# An antibody Fv against the acidic face of a MoaD/ThiS protein

An aspartate on a helix sat near the middle of this site, flanked by other acidic residues and small hydrophobic patches. The target was a bacterial MoaD/ThiS family protein, and the binder was an antibody Fv. All structures and binding outcomes here were predicted by computation, and none was measured.

Target sequence: METADKNARGCQTAIQVLYFGLVRNAVKEAEETVMLPAGATVRDLLDILCQKHGEPLSDALFTVEGTLTASAMILLDGTNIYYAKGLDTEIDNQKSLHVLLTTTAMAGG

Starting Fv: VH: QVQLQESGPGLVKPSETLSLTCTVSGFNVGLGFWHWVRQAPGKGLEWLGVINGFVGEEYNTPFTSRLTISVDTSKNQFSLKLSSVTAADTAVYYCARAQIKVIDHWGQGTLVTVSS VL: EIVLTQSPDFQSVTPKEKVTITCRASQSVGTYLHWYQQKPDQSPKLLIKHASVLQSGIPSRFSGSGSGTDFTLTINSLEAEDAATYYCQQSYGNLLTFGQGTKLEIK

Computed backbone of the complex, before any changes:
């Protein structure tokens, strides 16, 4: 599959996405690299990933209302996006995104 | 406040190429999922295809040989080209944006008439 | 291709009545079914996403239900402004499809 537009590559940075636990089982890859333009948010990246991997990922991460499920944990260079701007957190110079589901009380016990 | 506006010729001759552009404001066209949908007069909605800068494009089956969707990030636009048109391609054409598999924004639509 | 079949094609309804529109998918789409309203000479507008979630700004008289293959849009107390054509649409697969539409008129 060719990329849709070579011009989308201008001013891009690479981010490595790593999948753990039950999320890793739901998607068929342990990790992948995505090139993002300046100003992209975590929401933008997860949208791309959910389209690529389909319902196994989108059902694991998002409620039907489009918010992250209580069990979803998204770490941007080790920092939980909850303590930043959540899904609106901009990806600037960060190198990694960790995607996992927690097994704590927030997972709906 | 994402806004989408279709533009292009309202009249196209049979056998020629229908060409439309959607201008996007309030969102980076290099992100997001950008759709074209059409509606023949008095008929229902027909999905044509989608493009995303990273995942690529997908076209509805009847259009795979005639339809091209592309993105121009420098102008924040995406475009539709439909080759070898006939009167059956006369319709209102809508551009639209989807996020997390839901189309949530639509352009106003533009009527394209295919006639001699 | 996932075919969506709506019922009825057309309905003429008195204000304040309850209206029910159904959408049946030719295969399971989970909850990846959405409803749009299109008033005459206007673009479609998202009403319900993911079978049952009311879009922001949509009146609470609209509701949706279902999963898998059978879905329902309900208008619990019809108002004159609800005269429109209603479409279901699935986004389960890579190829999106719309139902054929249900036209709703006010008596």
């Amino acid at each position: 599959m060719e990329t849709a537009d070579k011009n989308a590559r201008g001013c891009q940075t690479a981010i490595q996405v790593l999948y753990f636990g039950l999320v890793r089982n739901a998607v068929k890859e342990a990790e992948e690299t995505v090139m993002l333009p300046a100003g992209a948010t975590v929401r933008d990246l997860l949208d791309i990933l959910c389209q690529k991997h389909g319902e196994p990922l989108s059902d694991a991460l998002f409620t039907v209302e489009g918010t992250l499920t209580a069990s979803a944990m998204i770490l941007l260079d080790g920092t939980n996006i909850y303590y930043a701007k959540g899904l609106d957190t901009e990806i600037d110079n960060q190198k990694s995104l960790h995607v996992l589901l927690t097994t704590t009380a927030m997972a709906g016990g | 406040q994402v806004q989408l506006q279709e533009s292009g010729p309202g009249l196209v001759k049979p056998s020629e190429t229908l060409s439309l552009t959607c201008t996007v404001s309030g969102f980076n066209v290099g992100l997001g999922f950008w759709h074209w949908v059409r509606q023949a007069p008095g008929k229902g909605l027909e999905w044509l295809g989608v493009i995303n800068g990273f995942v690529g494009e997908e076209y509805n089956t009847p259009f795979t040989s005639r339809l091209t969707i592309s993105v121009d990030t420098s102008k924040n636009q995406f475009s539709l080209k439909l080759s070898s048109v006939t009167a059956a391609d006369t319709a209102v054409y809508y551009c639209a944006r989807a996020q997390i598999k839901v189309i949530d924004h639509w352009g106003q639509g533009t009527l394209v008439t295919v006639s001699s | 291709e996932i075919v969506l079949t709506q019922s009825p094609d057309f309905q003429s309804v008195t204000p304040k009545e309850k209206v029910t529109i159904t959408c049946r998918a030719s295969q399971s789409v989970g909850t990846y079914l959405h409803w749009y309203q299109q008033k005459p000479d206007q673009s479609p507008k998202l009403l319900i996403k993911h079978a049952s979630v009311l879009q922001s700004g949509i009146p609470s008289r609209f509701s949706g239900s279902g999963s898998g293959t059978d879905f329902t849009l309900t208008i619990n107390s019809l108002e004159a402004e609800d005269a429109a054509t209603y479409y279901c649409q699935q986004s389960y697969g890579n190829l999106l499809t719309f139902g054929q539409g249900t036209k709703l008129e006010i008596k």

Binder residues carry H: or L: for the heavy or light chain, and target residues have no prefix. Numbering is sequential along each chain. Each variant was made from and compared with the reference, the best design up to that point.

## CDR-H1 and the Asp47 helix

H:Phe33→Glu gave a far poorer predicted binder than the starting design. The phenylalanine, in CDR-H1, had lain across Asp47, Ile48 and Gln51 on the helix, whereas the glutamate variant could not be placed reliably on the target. A carboxylate here would probably be repelled by Asp47.

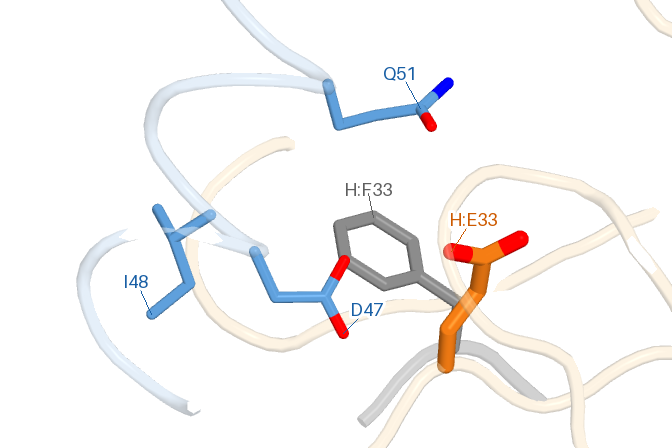
H:Phe33→Glu laid onto the earlier design's pose, with the old side chain in gray, the new one in orange, and target residues Asp47, Ile48 and Gln51 in blue. Throughout, dashed lines are the polar contacts of just the one model drawn; a bond that most other predictions lack is treated as absent in the text.

H:Phe33→Tyr was also expected to be a much weaker binder. Tyrosine only adds a hydroxyl to the ring that had rested on the helix, yet no dependable binding geometry emerged. There may have been no room to lengthen an already bulky side chain.

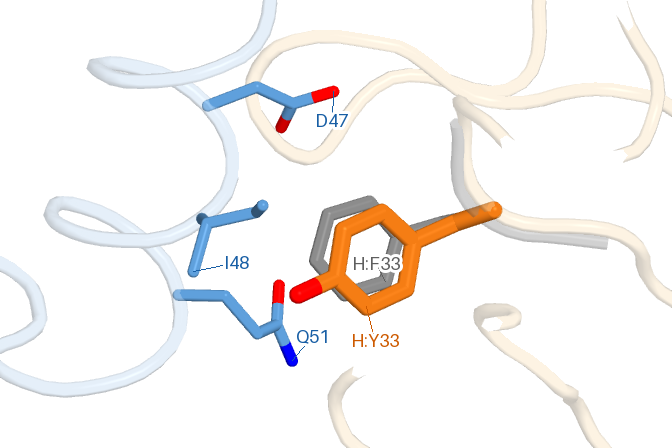
H:Phe33→Tyr beside target residues Asp47, Ile48 and Gln51.

H:Phe33→Asn made a far better predicted binder and became the reference. Asparagine gave up the contact with Ile48, stayed against Gln51 and formed a hydrogen bond to Asp47. A small, neutral hydrogen-bond donor plausibly suited that carboxylate better than a ring or another acid. Elsewhere, H:Asn52 reached Gln51, H:Val55 met Lys52 and H:Gln99 hydrogen-bonded to Asp44, although H:Phe54 lost touch with Leu36 and Pro37.

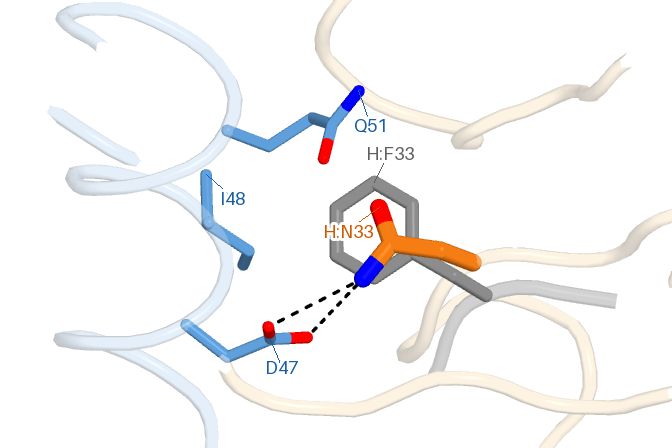
H:Phe33→Asn with target residues Asp47, Ile48 and Gln51.

H:Asn33→Gln was a poorer predicted binder than this new reference. Glutamine kept both the hydrogen bond to Asp47 and the contact with Gln51, but H:Val55 came away from Gln51. The extra methylene may have forced neighbouring residues to adjust around the amide.

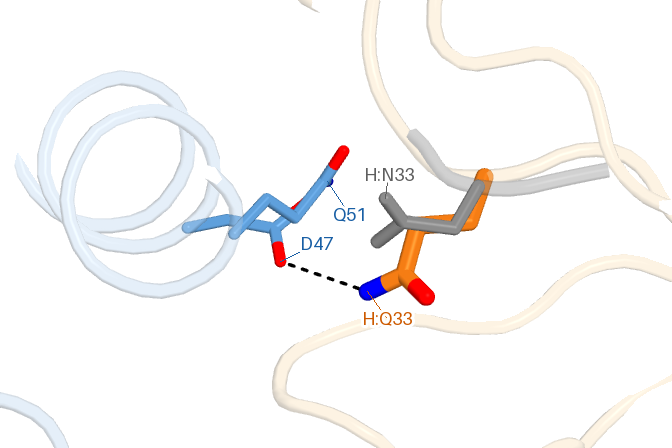
H:Asn33→Gln next to target residues Asp47 and Gln51.

With H:Leu31→Ile, the Fv was expected to be a weaker binder. Both isomers touched Pro37, Ala40 and Asp44, where a target strand led through a loop into the helix. Across the interface, L:Thr31 lost contact with Val64. Branching close to the backbone may have fitted less comfortably, though the local contacts did not explain the difference.

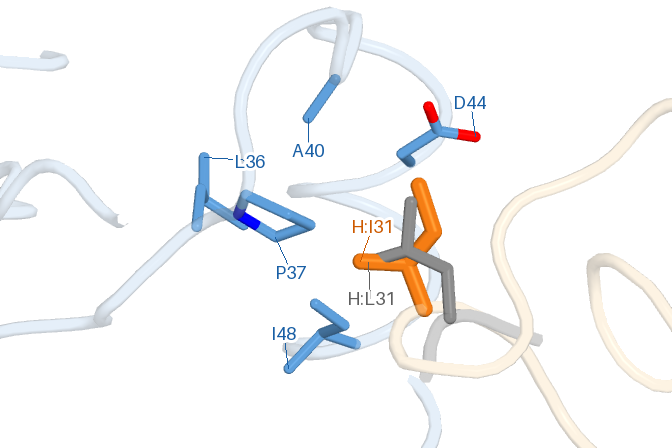
H:Leu31→Ile among target residues Leu36, Pro37, Ala40, Asp44 and Ile48.

## CDR-L1 and CDR-H1

L:Tyr32→Met produced a much poorer predicted binder. This CDR-L1 tyrosine had leaned against Glu55 and Asp59 while hydrogen-bonding to Ser58 and Asp59. With methionine, the position of the Fv became uncertain. A flexible thioether probably could replace neither the flat ring nor its hydroxyl.

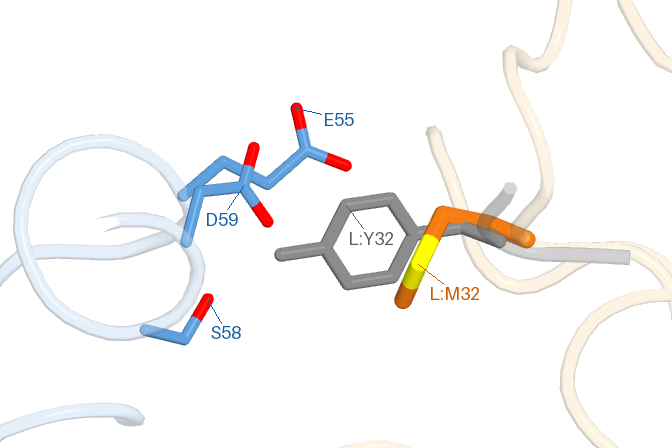
L:Tyr32→Met beside target residues Glu55, Ser58 and Asp59.

The H:Gly32→Gln variant was expected to be a far weaker binder. Glycine had only grazed Asp47, and glutamine left no trustworthy model of the complex. A glycine can matter without making much contact: here it may have let CDR-H1 approach the helix closely, or adopt a shape that other residues resist.

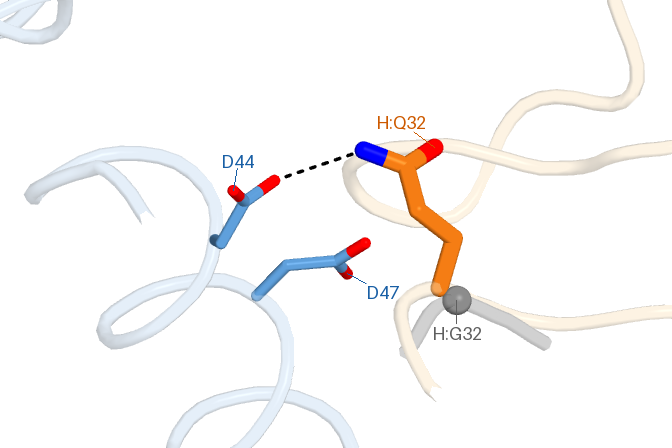
H:Gly32→Gln near target residues Asp44 and Asp47.

H:Leu31→Val yielded a poorer predicted binder. Valine still met Pro37 and Asp44 but fell short of Ala40. H:Asn28 picked up Pro37, while H:Phe54 lost Met35, L:Thr31 lost Val64 and H:Gln99 lost its hydrogen bond to Asp44. Together with the isoleucine result, this suggested that leucine's shape mattered as well as its hydrophobicity.

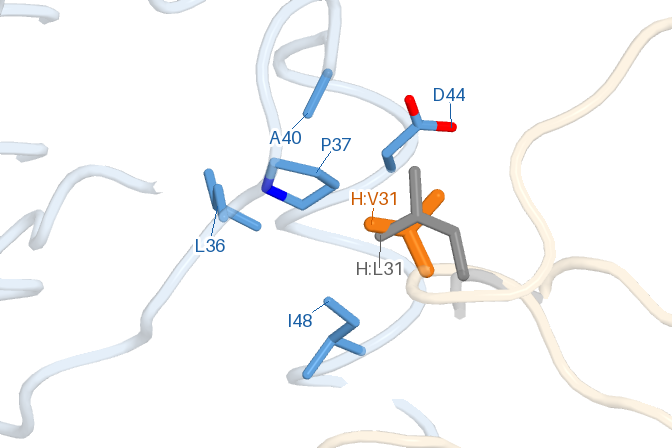
H:Leu31→Val with target residues Leu36, Pro37, Ala40, Asp44 and Ile48.

## The heavy-chain loops along the helix

H:Lys101→Arg, in CDR-H3, was expected to be a stronger binder and was carried forward alongside H:Asn33. Lysine had formed a salt bridge with Glu55. Arginine instead hydrogen-bonded to the backbone of Cys50 and lay against Gly54, just beyond the helix. Its flat guanidinium group may have fitted there well while keeping a positive charge near an acidic surface.

The surrounding contacts changed too. L:Tyr32 gained a hydrogen bond to the Asp59 backbone, and the framework residue L:Lys49 settled against Glu65 and bonded to its backbone. The H:Gln99 bond to Asp44, the L:Gly93 backbone bond to Glu55 and the L:Thr31 contact with Val64 were lost.

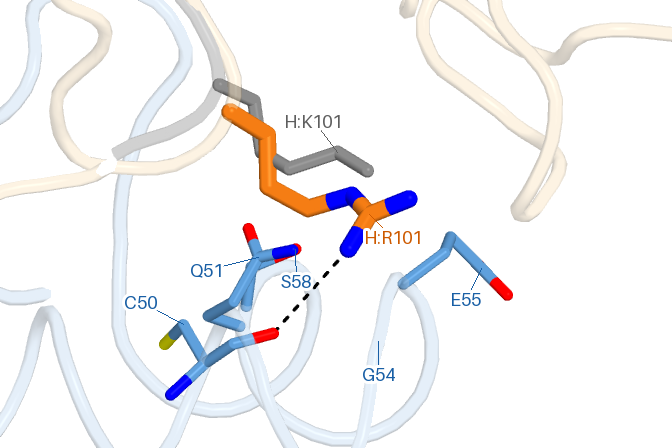
H:Lys101→Arg among target residues Cys50, Gln51, Gly54, Glu55 and Ser58.

H:Asn33→Gln, repeated on the arginine-bearing reference, again gave a poorer predicted binder. Glutamine retained the Asp47 hydrogen bond and the Gln51 contact, and also pressed against Asp47. H:Gln99 regained its bond to Asp44, but H:Asn52 left Gln51 and L:Lys49 let go of Glu65. In both backgrounds, the longer amide seemed to keep its own partners at a cost elsewhere.

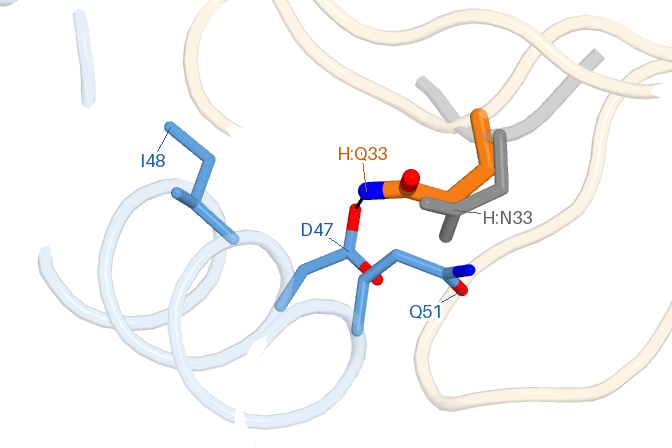
H:Asn33→Gln beside target residues Asp47, Ile48 and Gln51.

H:Leu31→Asn was a far poorer predicted binder. Asparagine stayed in contact with Pro37, Ala40 and Asp44 and even added a hydrogen bond to Asp44, but the Fv shifted on the target. H:Phe54 lost Ile48 and met Gln12, while H:Val55 traded Gln51 for Ile48. Leucine's nonpolar bulk had probably helped to hold the heavy chain in register, which the new bond could not do.

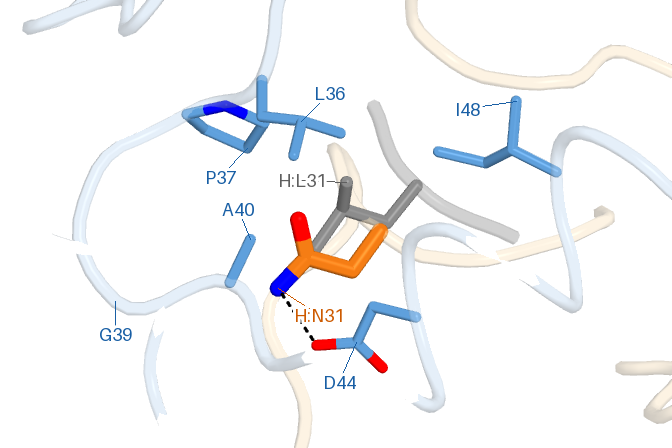
H:Leu31→Asn among target residues Leu36, Pro37, Gly39, Ala40, Asp44 and Ile48.

H:Gln99→Tyr gave a better predicted binder, and the replacement joined H:Asn33 and H:Arg101 in the reference. The CDR-H3 glutamine had rested against Asp47. Tyrosine kept that contact and extended to Arg43, lying against it and forming a hydrogen bond. The ring likely offered a broader surface to arginine's long side chain, with a polar tip to engage it. At Gln51, H:Val50 came into contact as H:Asn52 and H:Val55 withdrew.

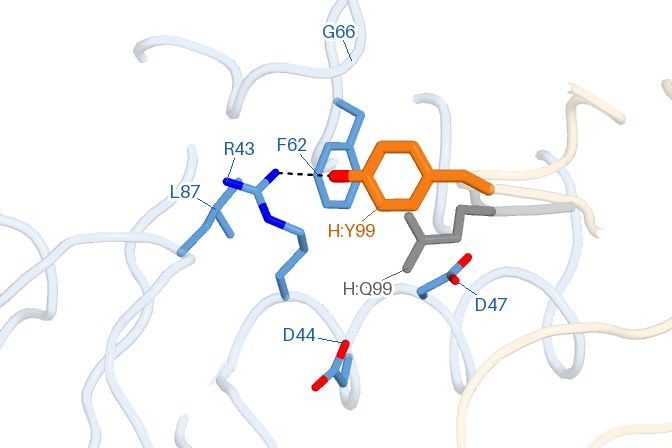
H:Gln99→Tyr with target residues Arg43, Asp44, Asp47, Phe62, Gly66 and Leu87.

With H:Ile100→Tyr, the design was expected to be a much weaker binder. Isoleucine had nestled against Asp47 and Phe62, with its backbone hydrogen-bonded to Asp47. The tyrosine variant had no convincing placement. The space may have been too tight for a long, rigid ring, even though the adjacent position had accepted one.

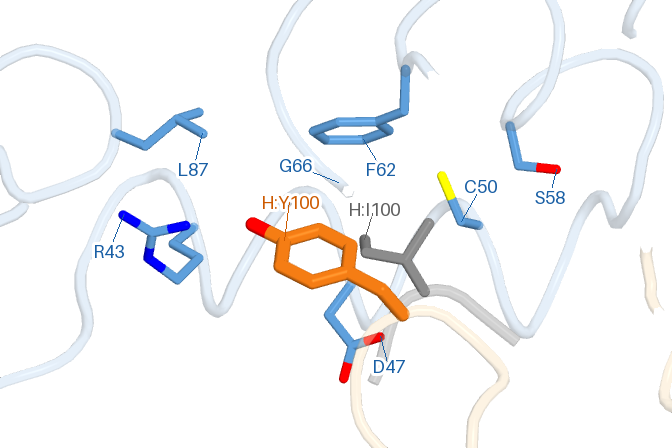
H:Ile100→Tyr amid target residues including Arg43, Asp47, Cys50 and Phe62.

## The Val64 loop and the Gly54 turn

L:Thr31→Phe resulted in a far poorer predicted binder. Threonine had only brushed Val64, and the larger phenylalanine did no more. Meanwhile, H:Arg101 and L:Tyr32 lost their hydrogen bonds to the backbones of Cys50 and Asp59, respectively, and L:Lys49 no longer lay against Glu65. The ring apparently disturbed other interactions without finding a useful surface of its own.

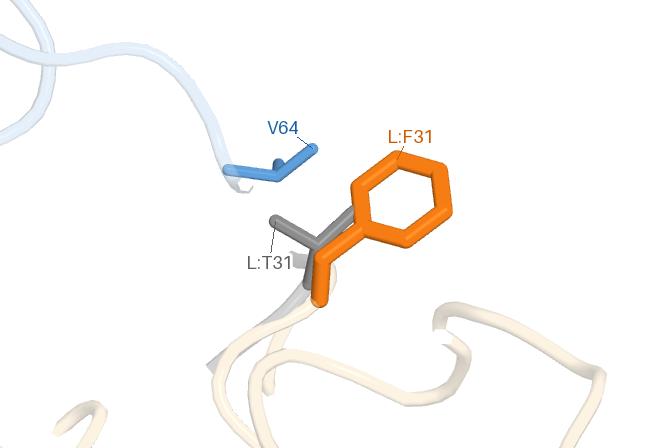
L:Thr31→Phe near target residue Val64.

L:His50→Arg was about as good a predicted binder as the reference, which kept its histidine. Both side chains touched Val64 from CDR-L2, and arginine added a salt bridge to Asp59. The cost of ordering a flexible side chain and stripping water from the charges may have cancelled that attraction.

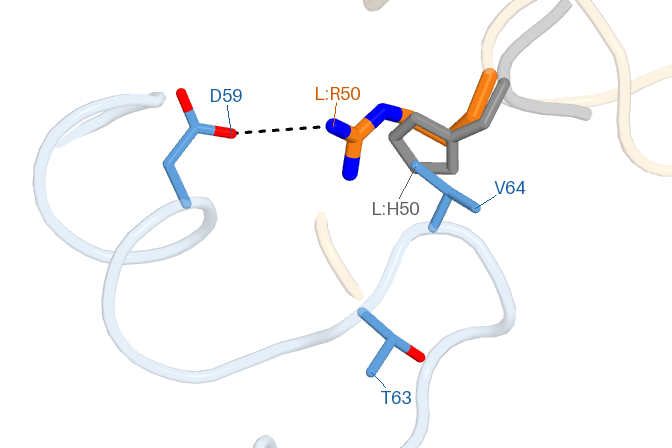
L:His50→Arg beside target residues Asp59, Thr63 and Val64.

H:Arg101→Trp was expected to be a far weaker binder. Arginine had engaged Gly54 and the Cys50 backbone, but with tryptophan the complex could not be modelled with any certainty. The rigid, neutral indole probably failed to supply the flexible reach and positive charge that lysine and arginine shared.

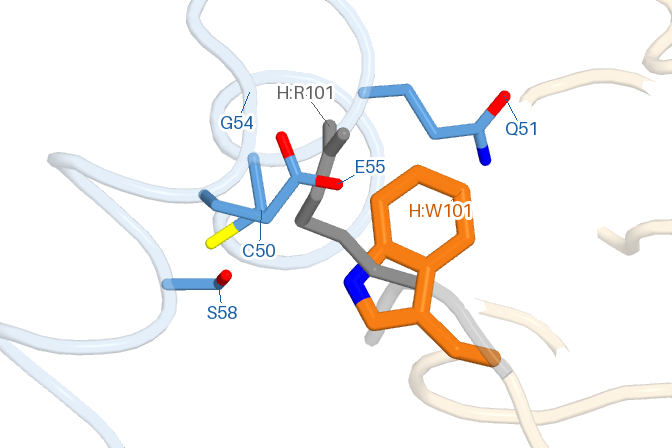
H:Arg101→Trp with target residues Cys50, Gln51, Gly54, Glu55 and Ser58.

## The interface as a whole

The best design carried H:Phe33→Asn + H:Gln99→Tyr + H:Lys101→Arg. It was a far better predicted binder than the starting Fv, and its interface was modelled with confidence.

Final Fv: VH: QVQLQESGPGLVKPSETLSLTCTVSGFNVGLGNWHWVRQAPGKGLEWLGVINGFVGEEYNTPFTSRLTISVDTSKNQFSLKLSSVTAADTAVYYCARAYIRVIDHWGQGTLVTVSS VL: EIVLTQSPDFQSVTPKEKVTITCRASQSVGTYLHWYQQKPDQSPKLLIKHASVLQSGIPSRFSGSGSGTDFTLTINSLEAEDAATYYCQQSYGNLLTFGQGTKLEIK

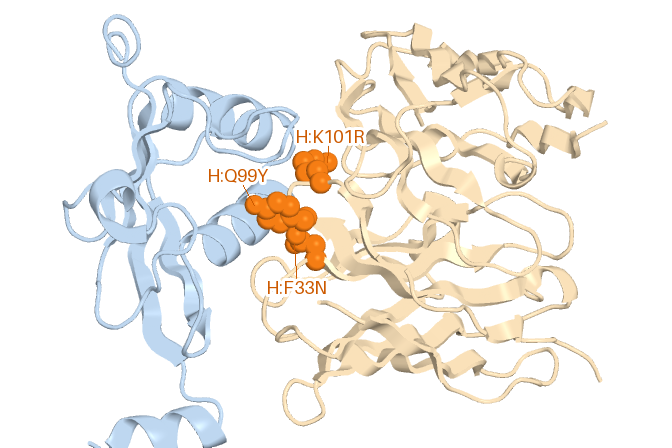
The whole final complex, with the target in pale blue, the binder in pale orange and the side chains that differ from the start as orange spheres.

The predictions favored a binder that met the Asp47 helix with well-placed hydrogen-bonding groups. That meant a short, neutral amide at H:33 for Asp47, a tyrosine at H:99 for Arg43, and an arginine at H:101 for the Cys50 backbone. Around these, they favored keeping leucine at H:31 against Pro37 and Ala40, glycine at H:32, isoleucine at H:100 against Phe62, and tyrosine at L:32 against Ser58 and Asp59. Position L:50 accepted either histidine or arginine.

They disfavored an acid, a ring or a longer amide at H:33, and β-branched or polar residues at H:31. Added bulk at H:32, large aromatics at H:100, H:101 and L:31, and loss of the L:32 tyrosine were also costly. An extra hydrogen bond or salt bridge did not by itself ensure stronger predicted binding, which appeared to depend as much on the side chain's length and shape.